Nanobody design against a clostridial collagen-like protein

The target is a collagen-like protein from Clostridium, and the sequence used may be a single domain of it.

Target sequence: MSFDNYCHHHHDHKPNKCFIPPKIQIPRQSGPMGPKGPKGDKGDPGIPGIPGGLLGFADFYNTTEQKLDHNKPIAFANKGISGGKPIVPNAAYTIFTLQKNAKYLVLFQISANGNTSIGLALNGTLIPSSVVTDTGNTDTIGFSIIETTATNYTLSVINNNNSNLNVKDEPSHLIFLQLA

Starting nanobody: QVQLQESGGGLVQAGGSLRLSCAASGNLSSIFPMGWYRQAPGKERELVASILKNGDALYADSVKGRFTISRDNAKNTVYLQMNSLKPEDTAVYYCAAYDLARLGSTSDNDDDANYWGQGTQVTVSS

Folding the sequences together gives this model.
Amino acid sequence: MSFDNYCHHHHDHKPNKCFIPPKIQIPRQSGPMGPKGPKGDKGDPGIPGIPGGLLGFADFYNTTEQKLDHNKPIAFANKGISGGKPIVPNAAYTIFTLQKNAKYLVLFQISANGNTSIGLALNGTLIPSSVVTDTGNTDTIGFSIIETTATNYTLSVINNNNSNLNVKDEPSHLIFLQLA
Amino acid sequence: QVQLQESGGGLVQAGGSLRLSCAASGNLSSIFPMGWYRQAPGKERELVASILKNGDALYADSVKGRFTISRDNAKNTVYLQMNSLKPEDTAVYYCAAYDLARLGSTSDNDDDANYWGQGTQVTVSS
């Protein structure tokens, strides 16, 4: 509590001598007429500073061979470390329900044979900026910041090639970091 | 081929418990998620719980805290412990298994399990 509003509104009395030194003056400034917009009440607490962690996070990974036709989702049927607001897979671990109206950094690292074209889909619709193409037998790595809405909030990692995607039995990861 | 055999269904009073078992046989090398679905009369089949080889599990909201899924990989058997049963849990319960080697190339429905048991009836009387 500041000493300002100890000023008891009914009378012009000398400052209470509780803890205020006699030389501290709290003049009620008789300012011009006209409303200064009121100082708001004690404002809501400010938005907390960035906490020491993310709103949500999860690591899903694959360790078995998969052969996927065009436009089919990769399964990540092993759950690694997760925390915060949930990221909920379907029973096949091919479709991941995210929080609605949220923002995520999504990373994938896919171990596959041959040439690849791999992208993210929200509610089955490919996000073109998320598509990564690669040649040879190296990992295909991509990352995108995505935004979910009230109606687009399920995420999958899909084979965008017209030919089959051959996922190896070496580890592949799908990682979610909820930013907002 | 994989075969799934459920057991453990029956009649129980509300508040009671049942334990379902699903024994899997055949070539299980690429079977990863296994789980339980249920279908009440006039309703669509719904996921109840699923479990990965390492024991990580998913539950429908309607059963969280009451049902526990577990898996014995040595016996290739999945269990559903159902506690605090309610009349709305009355349904045919089906064991299901996902074959990751086939899932991406077998159908347009990416949610469908590749193998199903014949079902076991659970009836919860009030």

The site was a patch of short strands and loops between target Thr64 and Thr94. It included small or hydrophobic residues such as Ala77, Pro89, Ala91, Ala92 and Tyr93, and polar ones such as Asp69, Lys72, Asn78, Lys79 and Asn90. Numbering runs sequentially along each chain and follows no antibody scheme.

All structures and outcomes here are a model's predictions, plausible but never checked by experiment. Each round edited the best nanobody so far, called the template, and was compared with it. Edited positions always belong to the binder.

Round 1. With glutamine in place of Pro33 and valine in place of Ala101, predicted binding was greatly reduced. In the template, Pro33 in CDR1 rested against target Ala77, while Ala101 in CDR3 only grazed target Glu65 and Lys67. The variant could not be placed reliably on the target. A long polar side chain may have suited the nonpolar spot at 33 poorly, but the valine could also have been responsible.

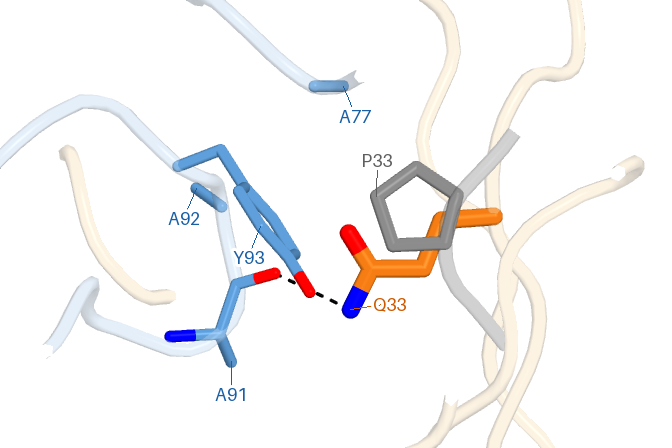
Glutamine in place of binder Pro33 near target Ala77, Ala91, Ala92 and Tyr93, with the old side chain gray, the new one orange and target residues blue. In every panel, a dashed line is a polar contact in that particular model; only those that persist from model to model count as bonds in the text.

Round 2. Phenylalanine in place of Leu58, together with proline in place of Ser105, was predicted to be strongly deleterious. Leu58 in CDR2 had sat against target Pro89 and Tyr93, and Ser105 in CDR3 had brushed target Lys67 and Asp69. No dependable binding mode emerged. The ring may have been too bulky for the leucine's space, or proline may have restricted the CDR3 backbone.

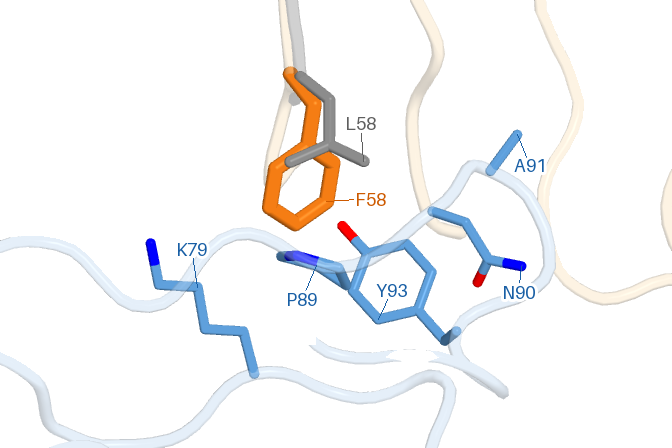
Phenylalanine in place of binder Leu58, overlaid on the template's pose, near target Pro89, Ala91 and Tyr93.

Round 3. Histidine in place of Asp56, aspartate in place of Tyr98 and arginine in place of Leu103 made the nanobody far less likely to bind, by the model. Tyr98 in CDR3 had covered target Ala91 and Ala92. Leu103 had lain at the edge of target Ala92 and Thr94, and Asp56 in CDR2 at the edge of target Lys79 and Tyr93. The variant's position was too uncertain to read contacts from. Putting charges beside alanines, which cannot compensate for the water a charge loses on burial, was a plausible cause.

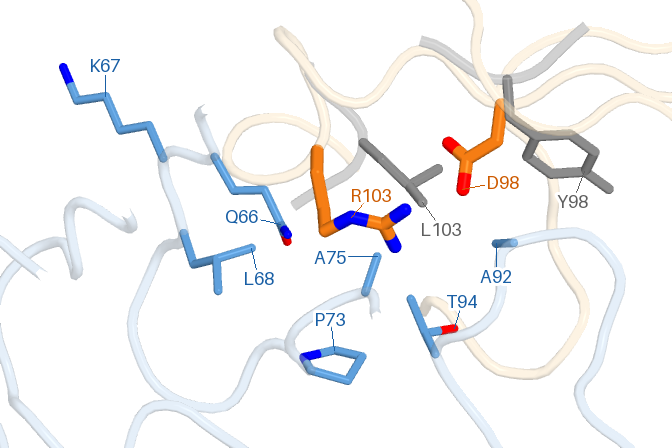
Arginine in place of binder Leu103 and aspartate in place of Tyr98, with target Leu68, Ala75, Ala92 and Thr94 among the residues drawn.

Round 4. Threonine in place of Leu52 and phenylalanine in place of Tyr98 improved predicted binding. Leu52 in CDR2 had touched target Ala77, Asn78 and Tyr93, whereas the shorter threonine kept only Tyr93. Phe98 covered target Ala91 and Ala92 as the tyrosine had, without bringing a hydroxyl to that nonpolar surface. Elsewhere, binder Phe32 gained contact with target Ala77, and binder Asp56 formed a hydrogen bond to the backbone of target Lys79. The smaller residue at 52 may have let its neighbors settle closer, though neither edit was tested alone. Both entered the template.

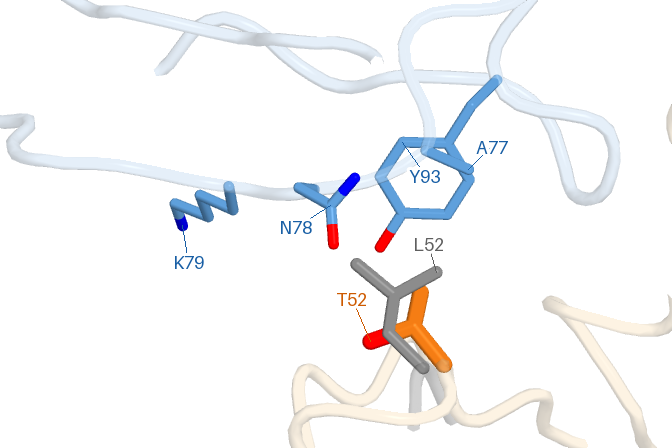
Threonine in place of binder Leu52, beside target Ala77, Asn78, Lys79 and Tyr93.

Round 5. Phenylalanine in place of Leu100, isoleucine in place of Gly104 and phenylalanine in place of Ser105, all in CDR3, sharply reduced predicted binding. Phe100 extended the leucine's contact with target Thr64 to Gln66, Ala75 and Ala77. However, Ile104 lost the glycine's main-chain hydrogen bond with target Asp69, and Phe105 found no lasting partner where the serine had made light contact. Glycine can adopt backbone angles that branched residues resist, so a distorted loop may have outweighed the added packing.

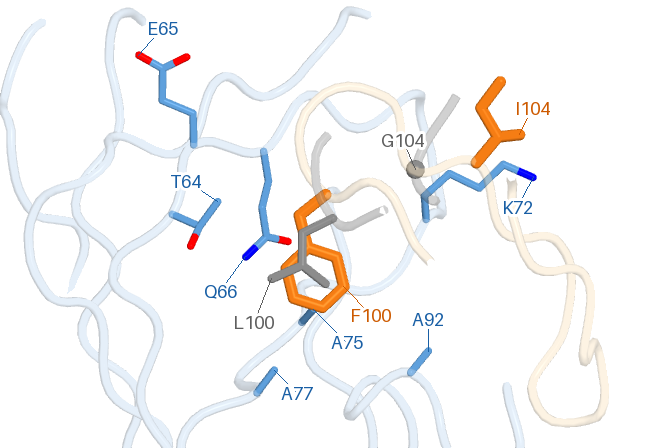
Phenylalanine in place of binder Leu100 and isoleucine in place of Gly104, with target Thr64, Gln66, Lys72, Ala75 and Ala77.

Round 6. Valine in place of Leu58 and aspartate in place of Gly104 were predicted to be highly deleterious as a pair. Val58 still met target Pro89 and Tyr93, and binder Ser50 gained contact with target Ala91. Asp104 formed a salt bridge with target Lys72 but gave up the backbone bond to target Asp69. That trade may have been a poor one, since exposed salt bridges often contribute little. The shorter valine may also have filled its space less well.

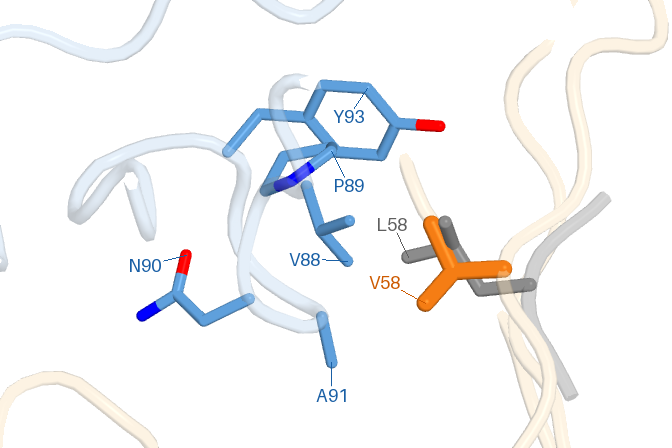
Valine in place of binder Leu58, near target Val88, Pro89, Ala91 and Tyr93.

Round 7. With valine in place of Pro33 and leucine in place of Arg102, the nanobody was more likely to bind, by the model. Pro33 had by then only skimmed target Ala77, Ala91 and Tyr93, while Val33 packed properly against Tyr93. Neither arginine nor leucine at 102, in CDR3, held a steady contact. Binder Phe32 also reached target Ala92, binder Leu100 reached target Gln66, and the backbone of binder Ser105 bonded to target Lys72. A compact hydrophobic side chain seemed to suit position 33, although an indirect effect of Leu102 remained possible. Both edits were carried forward.

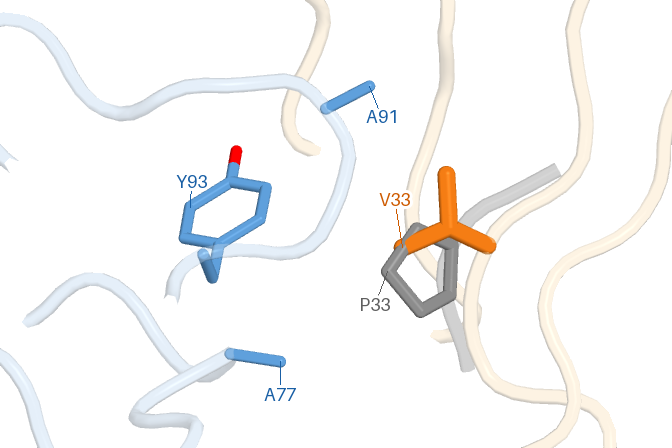
Valine in place of binder Pro33, facing target Ala77, Ala91 and Tyr93.

Round 8. Lysine in place of Ser105 and serine in place of Thr106 left predicted binding essentially unchanged. Lys105 kept the bond to target Lys72, which used the binder's backbone and so needed no particular side chain. Ser106 preserved the threonine's backbone and side-chain hydrogen bonds to target Asp69, but lost its packing against target Asp69 and Lys72. The nanobody shifted on the site, and binder Asp111 lost its bond to target Asn90. The template stayed as it was.

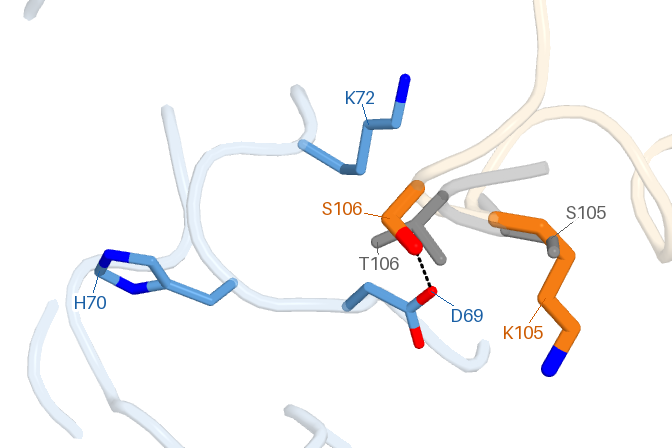
Serine in place of binder Thr106 and lysine in place of Ser105, by target Asp69, His70 and Lys72.

Round 9. Phenylalanine in place of Ser50 and tyrosine in place of Asp111 brought a large reduction in predicted binding. Ser50 in CDR2 had just reached target Ala91, and Asp111 in CDR3 had hydrogen-bonded to target Asn90. The model found no convincing arrangement for the variant. Crowding at 50 or loss of the aspartate's bond could each have contributed.

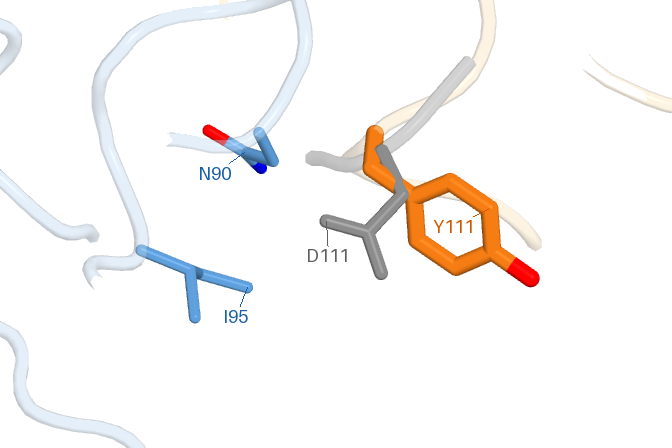
Tyrosine in place of binder Asp111, overlaid on the template's pose, near target Asn90 and Ile95.

Round 10. Tryptophan in place of Val33 and serine in place of Asn54 were together predicted to be severely deleterious. Val33 had fitted against target Tyr93, and Asn54 in CDR2 had hydrogen-bonded to target Asn78. The variant's placement was unreliable. Tryptophan was probably too large for a space that held proline or valine, and serine may have been too short to replace the asparagine's bond.

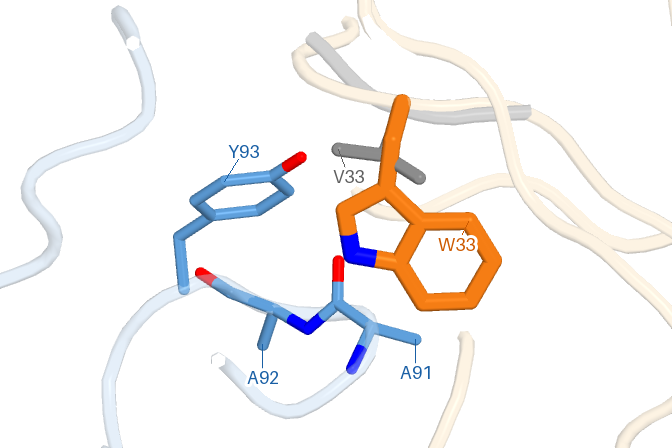
Tryptophan in place of binder Val33, overlaid on the template's pose, beside target Ala91, Ala92 and Tyr93.

Round 11. With serine in place of Thr106, tyrosine in place of Asp108 and histidine in place of Asn114, all in CDR3, predicted binding was improved. Ser106 retained the hydrogen bonds and packing with target Asp69, though it no longer leaned on target Lys72. Tyr108 made the same backbone bond to Lys72 as the aspartate had, and position 114 had no stable contact before or after. The visible gain was binder Leu103 settling against target Thr94, so the contacts explained the result only in part. All three edits joined the template.

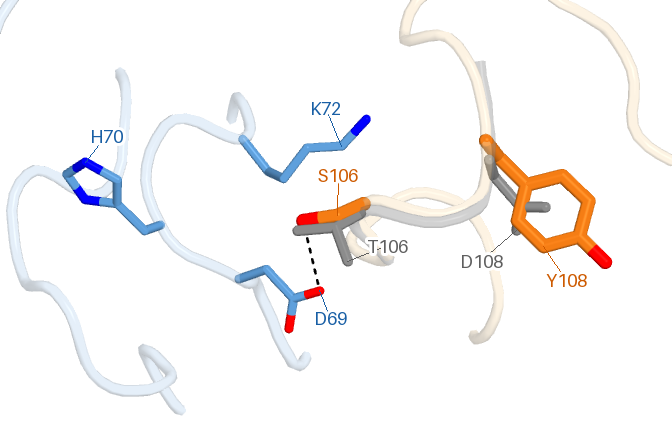
Serine in place of binder Thr106 and tyrosine in place of Asp108, near target Asp69, His70 and Lys72.

Round 12. Isoleucine in place of Ser50 and glutamate in place of Asp56 made binding less likely, by the model. Ile50 pressed against target Ala91 and Tyr93, but binder Leu47, in the framework, lost its own contact with Ala91. Glu56 still lay along target Lys79 without the aspartate's hydrogen bond to its backbone. Because the charge was the same, side-chain length may have mattered at 56, while the isoleucine may simply have displaced a useful neighbor.

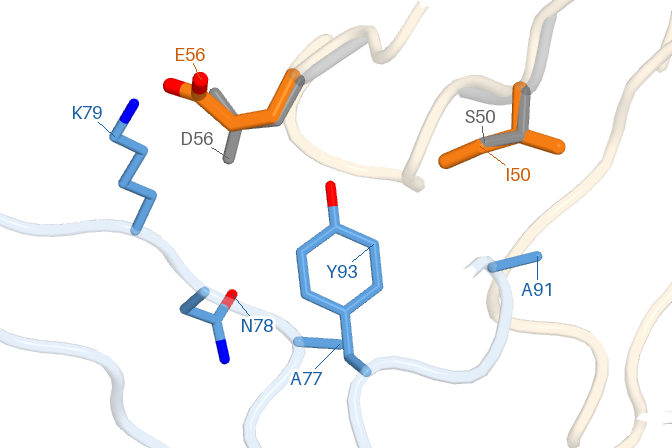
Glutamate in place of binder Asp56 and isoleucine in place of Ser50, with target Lys79, Ala91 and Tyr93 among the residues drawn.

Round 13. Isoleucine in place of Thr52, aspartate in place of Tyr108 and glutamate in place of Asp112 reduced predicted binding by a wide margin. Ile52 still touched target Tyr93, Asp108 kept the backbone bond to target Lys72, and position 112 in CDR3 remained without a steady partner. The losses lay elsewhere: binder Asn54 let go of target Asn78, and binder Leu103 of target Ala92. Extra bulk at 52 may have pushed CDR2 outward, consistent with round 4, but the reversal at 108 could also have counted.

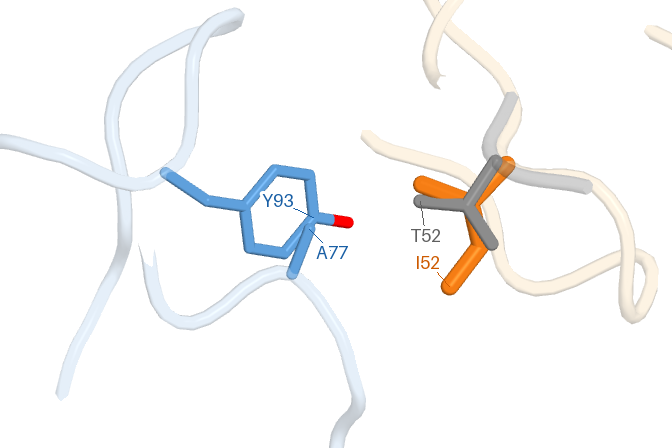
Isoleucine in place of binder Thr52, next to target Ala77 and Tyr93.

Round 14. The model predicted serine in place of Leu58 and aspartate in place of Ser106 to be strongly deleterious. Ser58 lost the leucine's packing on target Pro89 and Tyr93. Asp106 kept the backbone bond and packing with target Asp69, but replaced a hydrogen-bonding hydroxyl with a negative charge close to another negative charge. A new backbone bond from binder Ala57 to target Lys79 apparently could not offset the lost packing and likely repulsion.

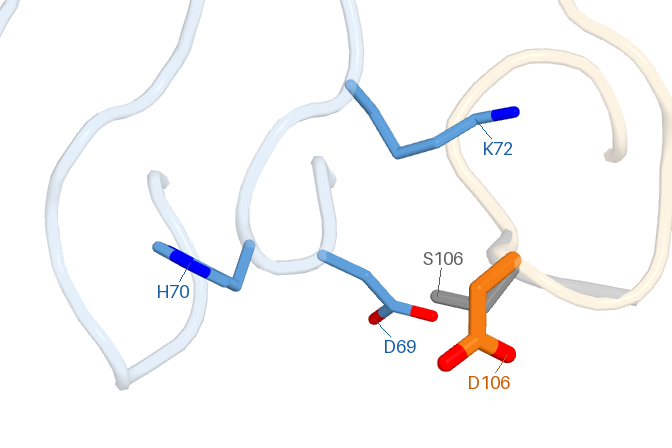
Aspartate in place of binder Ser106, near target Asp69, His70 and Lys72.

Round 15. Predicted binding was reduced with serine in place of Thr52, asparagine in place of Asp56 and phenylalanine in place of Asp110. Ser52 made only glancing contact with target Ala77 and Tyr93, and Asn56 stayed against target Lys79 but lost the bond to its backbone. Phe110 in CDR3 kept contact with target Pro73, added target Ile95 and made a backbone bond to target Thr94, at the cost of the aspartate's salt bridge with target Lys72. Binder Asp111 also reached Ile95. These gains seemed to be worth less than the polar contacts and threonine packing they replaced.

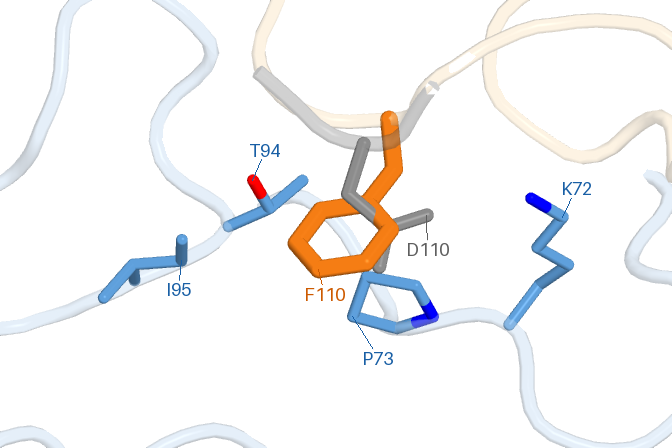
Phenylalanine in place of binder Asp110, among target Lys72, Pro73, Thr94 and Ile95.

Round 16. Tyrosine in place of Phe32 and asparagine in place of Gly104 left the nanobody less likely to bind, by the model. Tyr32 in CDR1 kept target Ala77 and Ala92, added Ala75 and bonded to the Ala92 backbone. Where glycine had made a main-chain bond with target Asp69, Asn104 hydrogen-bonded to target Lys67, Asp69 and Lys72 and packed on Leu68 and Asp69. However, binder Leu103 moved from target Ala92 and Thr94 to Leu68, and binder Ser106 lost its backbone bond to Asp69. The edited residues gained contacts, but apparently by disturbing the rest of CDR3.

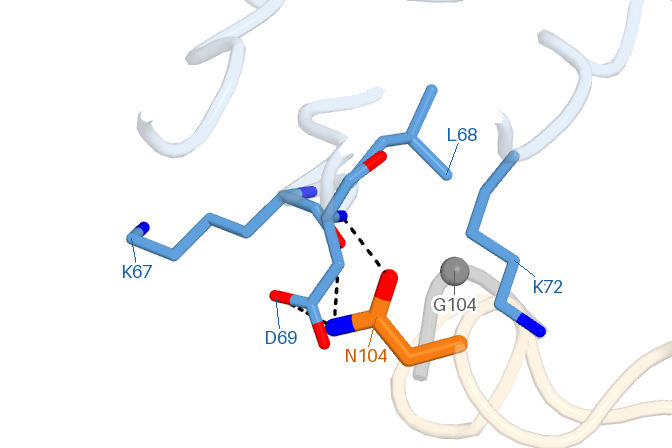
Asparagine in place of binder Gly104, with target Lys67, Leu68, Asp69 and Lys72.

The best design overall was the template from round 11. It differed from the start by Val33, Thr52, Phe98, Leu102, Ser106, Tyr108 and His114. Its predicted binding was greatly improved over the starting nanobody, and the model was confident in its interface.

Final nanobody: QVQLQESGGGLVQAGGSLRLSCAASGNLSSIFVMGWYRQAPGKERELVASITKNGDALYADSVKGRFTISRDNAKNTVYLQMNSLKPEDTAVYYCAAFDLALLGSSSYNDDDAHYWGQGTQVTVSS

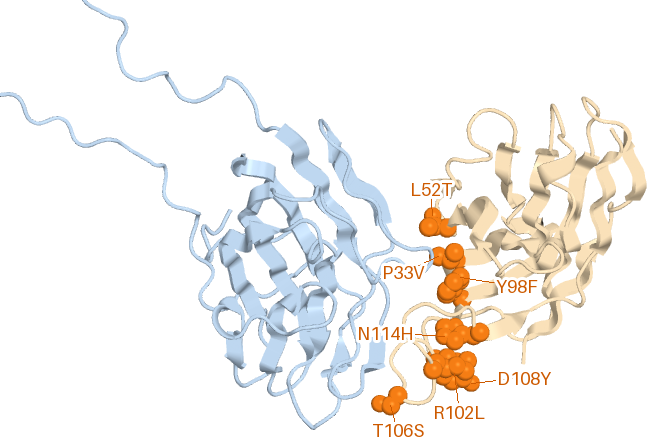
The final complex, with the target pale blue, the binder pale orange and side chains that differ from the start as orange spheres.

Every round combined edits, so the preferences at single positions are inferences. On the target's nonpolar patch, the predictions favor hydrophobic side chains of closely matched size. Binder Val33, Thr52 and Leu58 met target Tyr93, with Leu58 also on Pro89. Binder Phe32, Leu47, Phe98 and Leu103 covered target Ala77, Ala91, Ala92 and Thr94 between them, and binder Leu100 lay on target Thr64 and Gln66.

At the polar edges, the predictions favor a CDR3 backbone that can bond to target Asp69 and Lys72, with glycine at binder position 104 and a small hydroxyl side chain at 106. They also favor binder Asn54 for target Asn78, and aspartates at binder positions 56, 110 and 111 for target Lys79, Lys72 and Asn90, respectively.

The predictions argue against added bulk at binder positions 50 and 52, a large side chain at 33, replacing Leu58 or Gly104, charges against the target's alanines, and an acidic side chain at 106 next to target Asp69. Extra contacts at an edited residue were a poor guide when its neighbors lost theirs.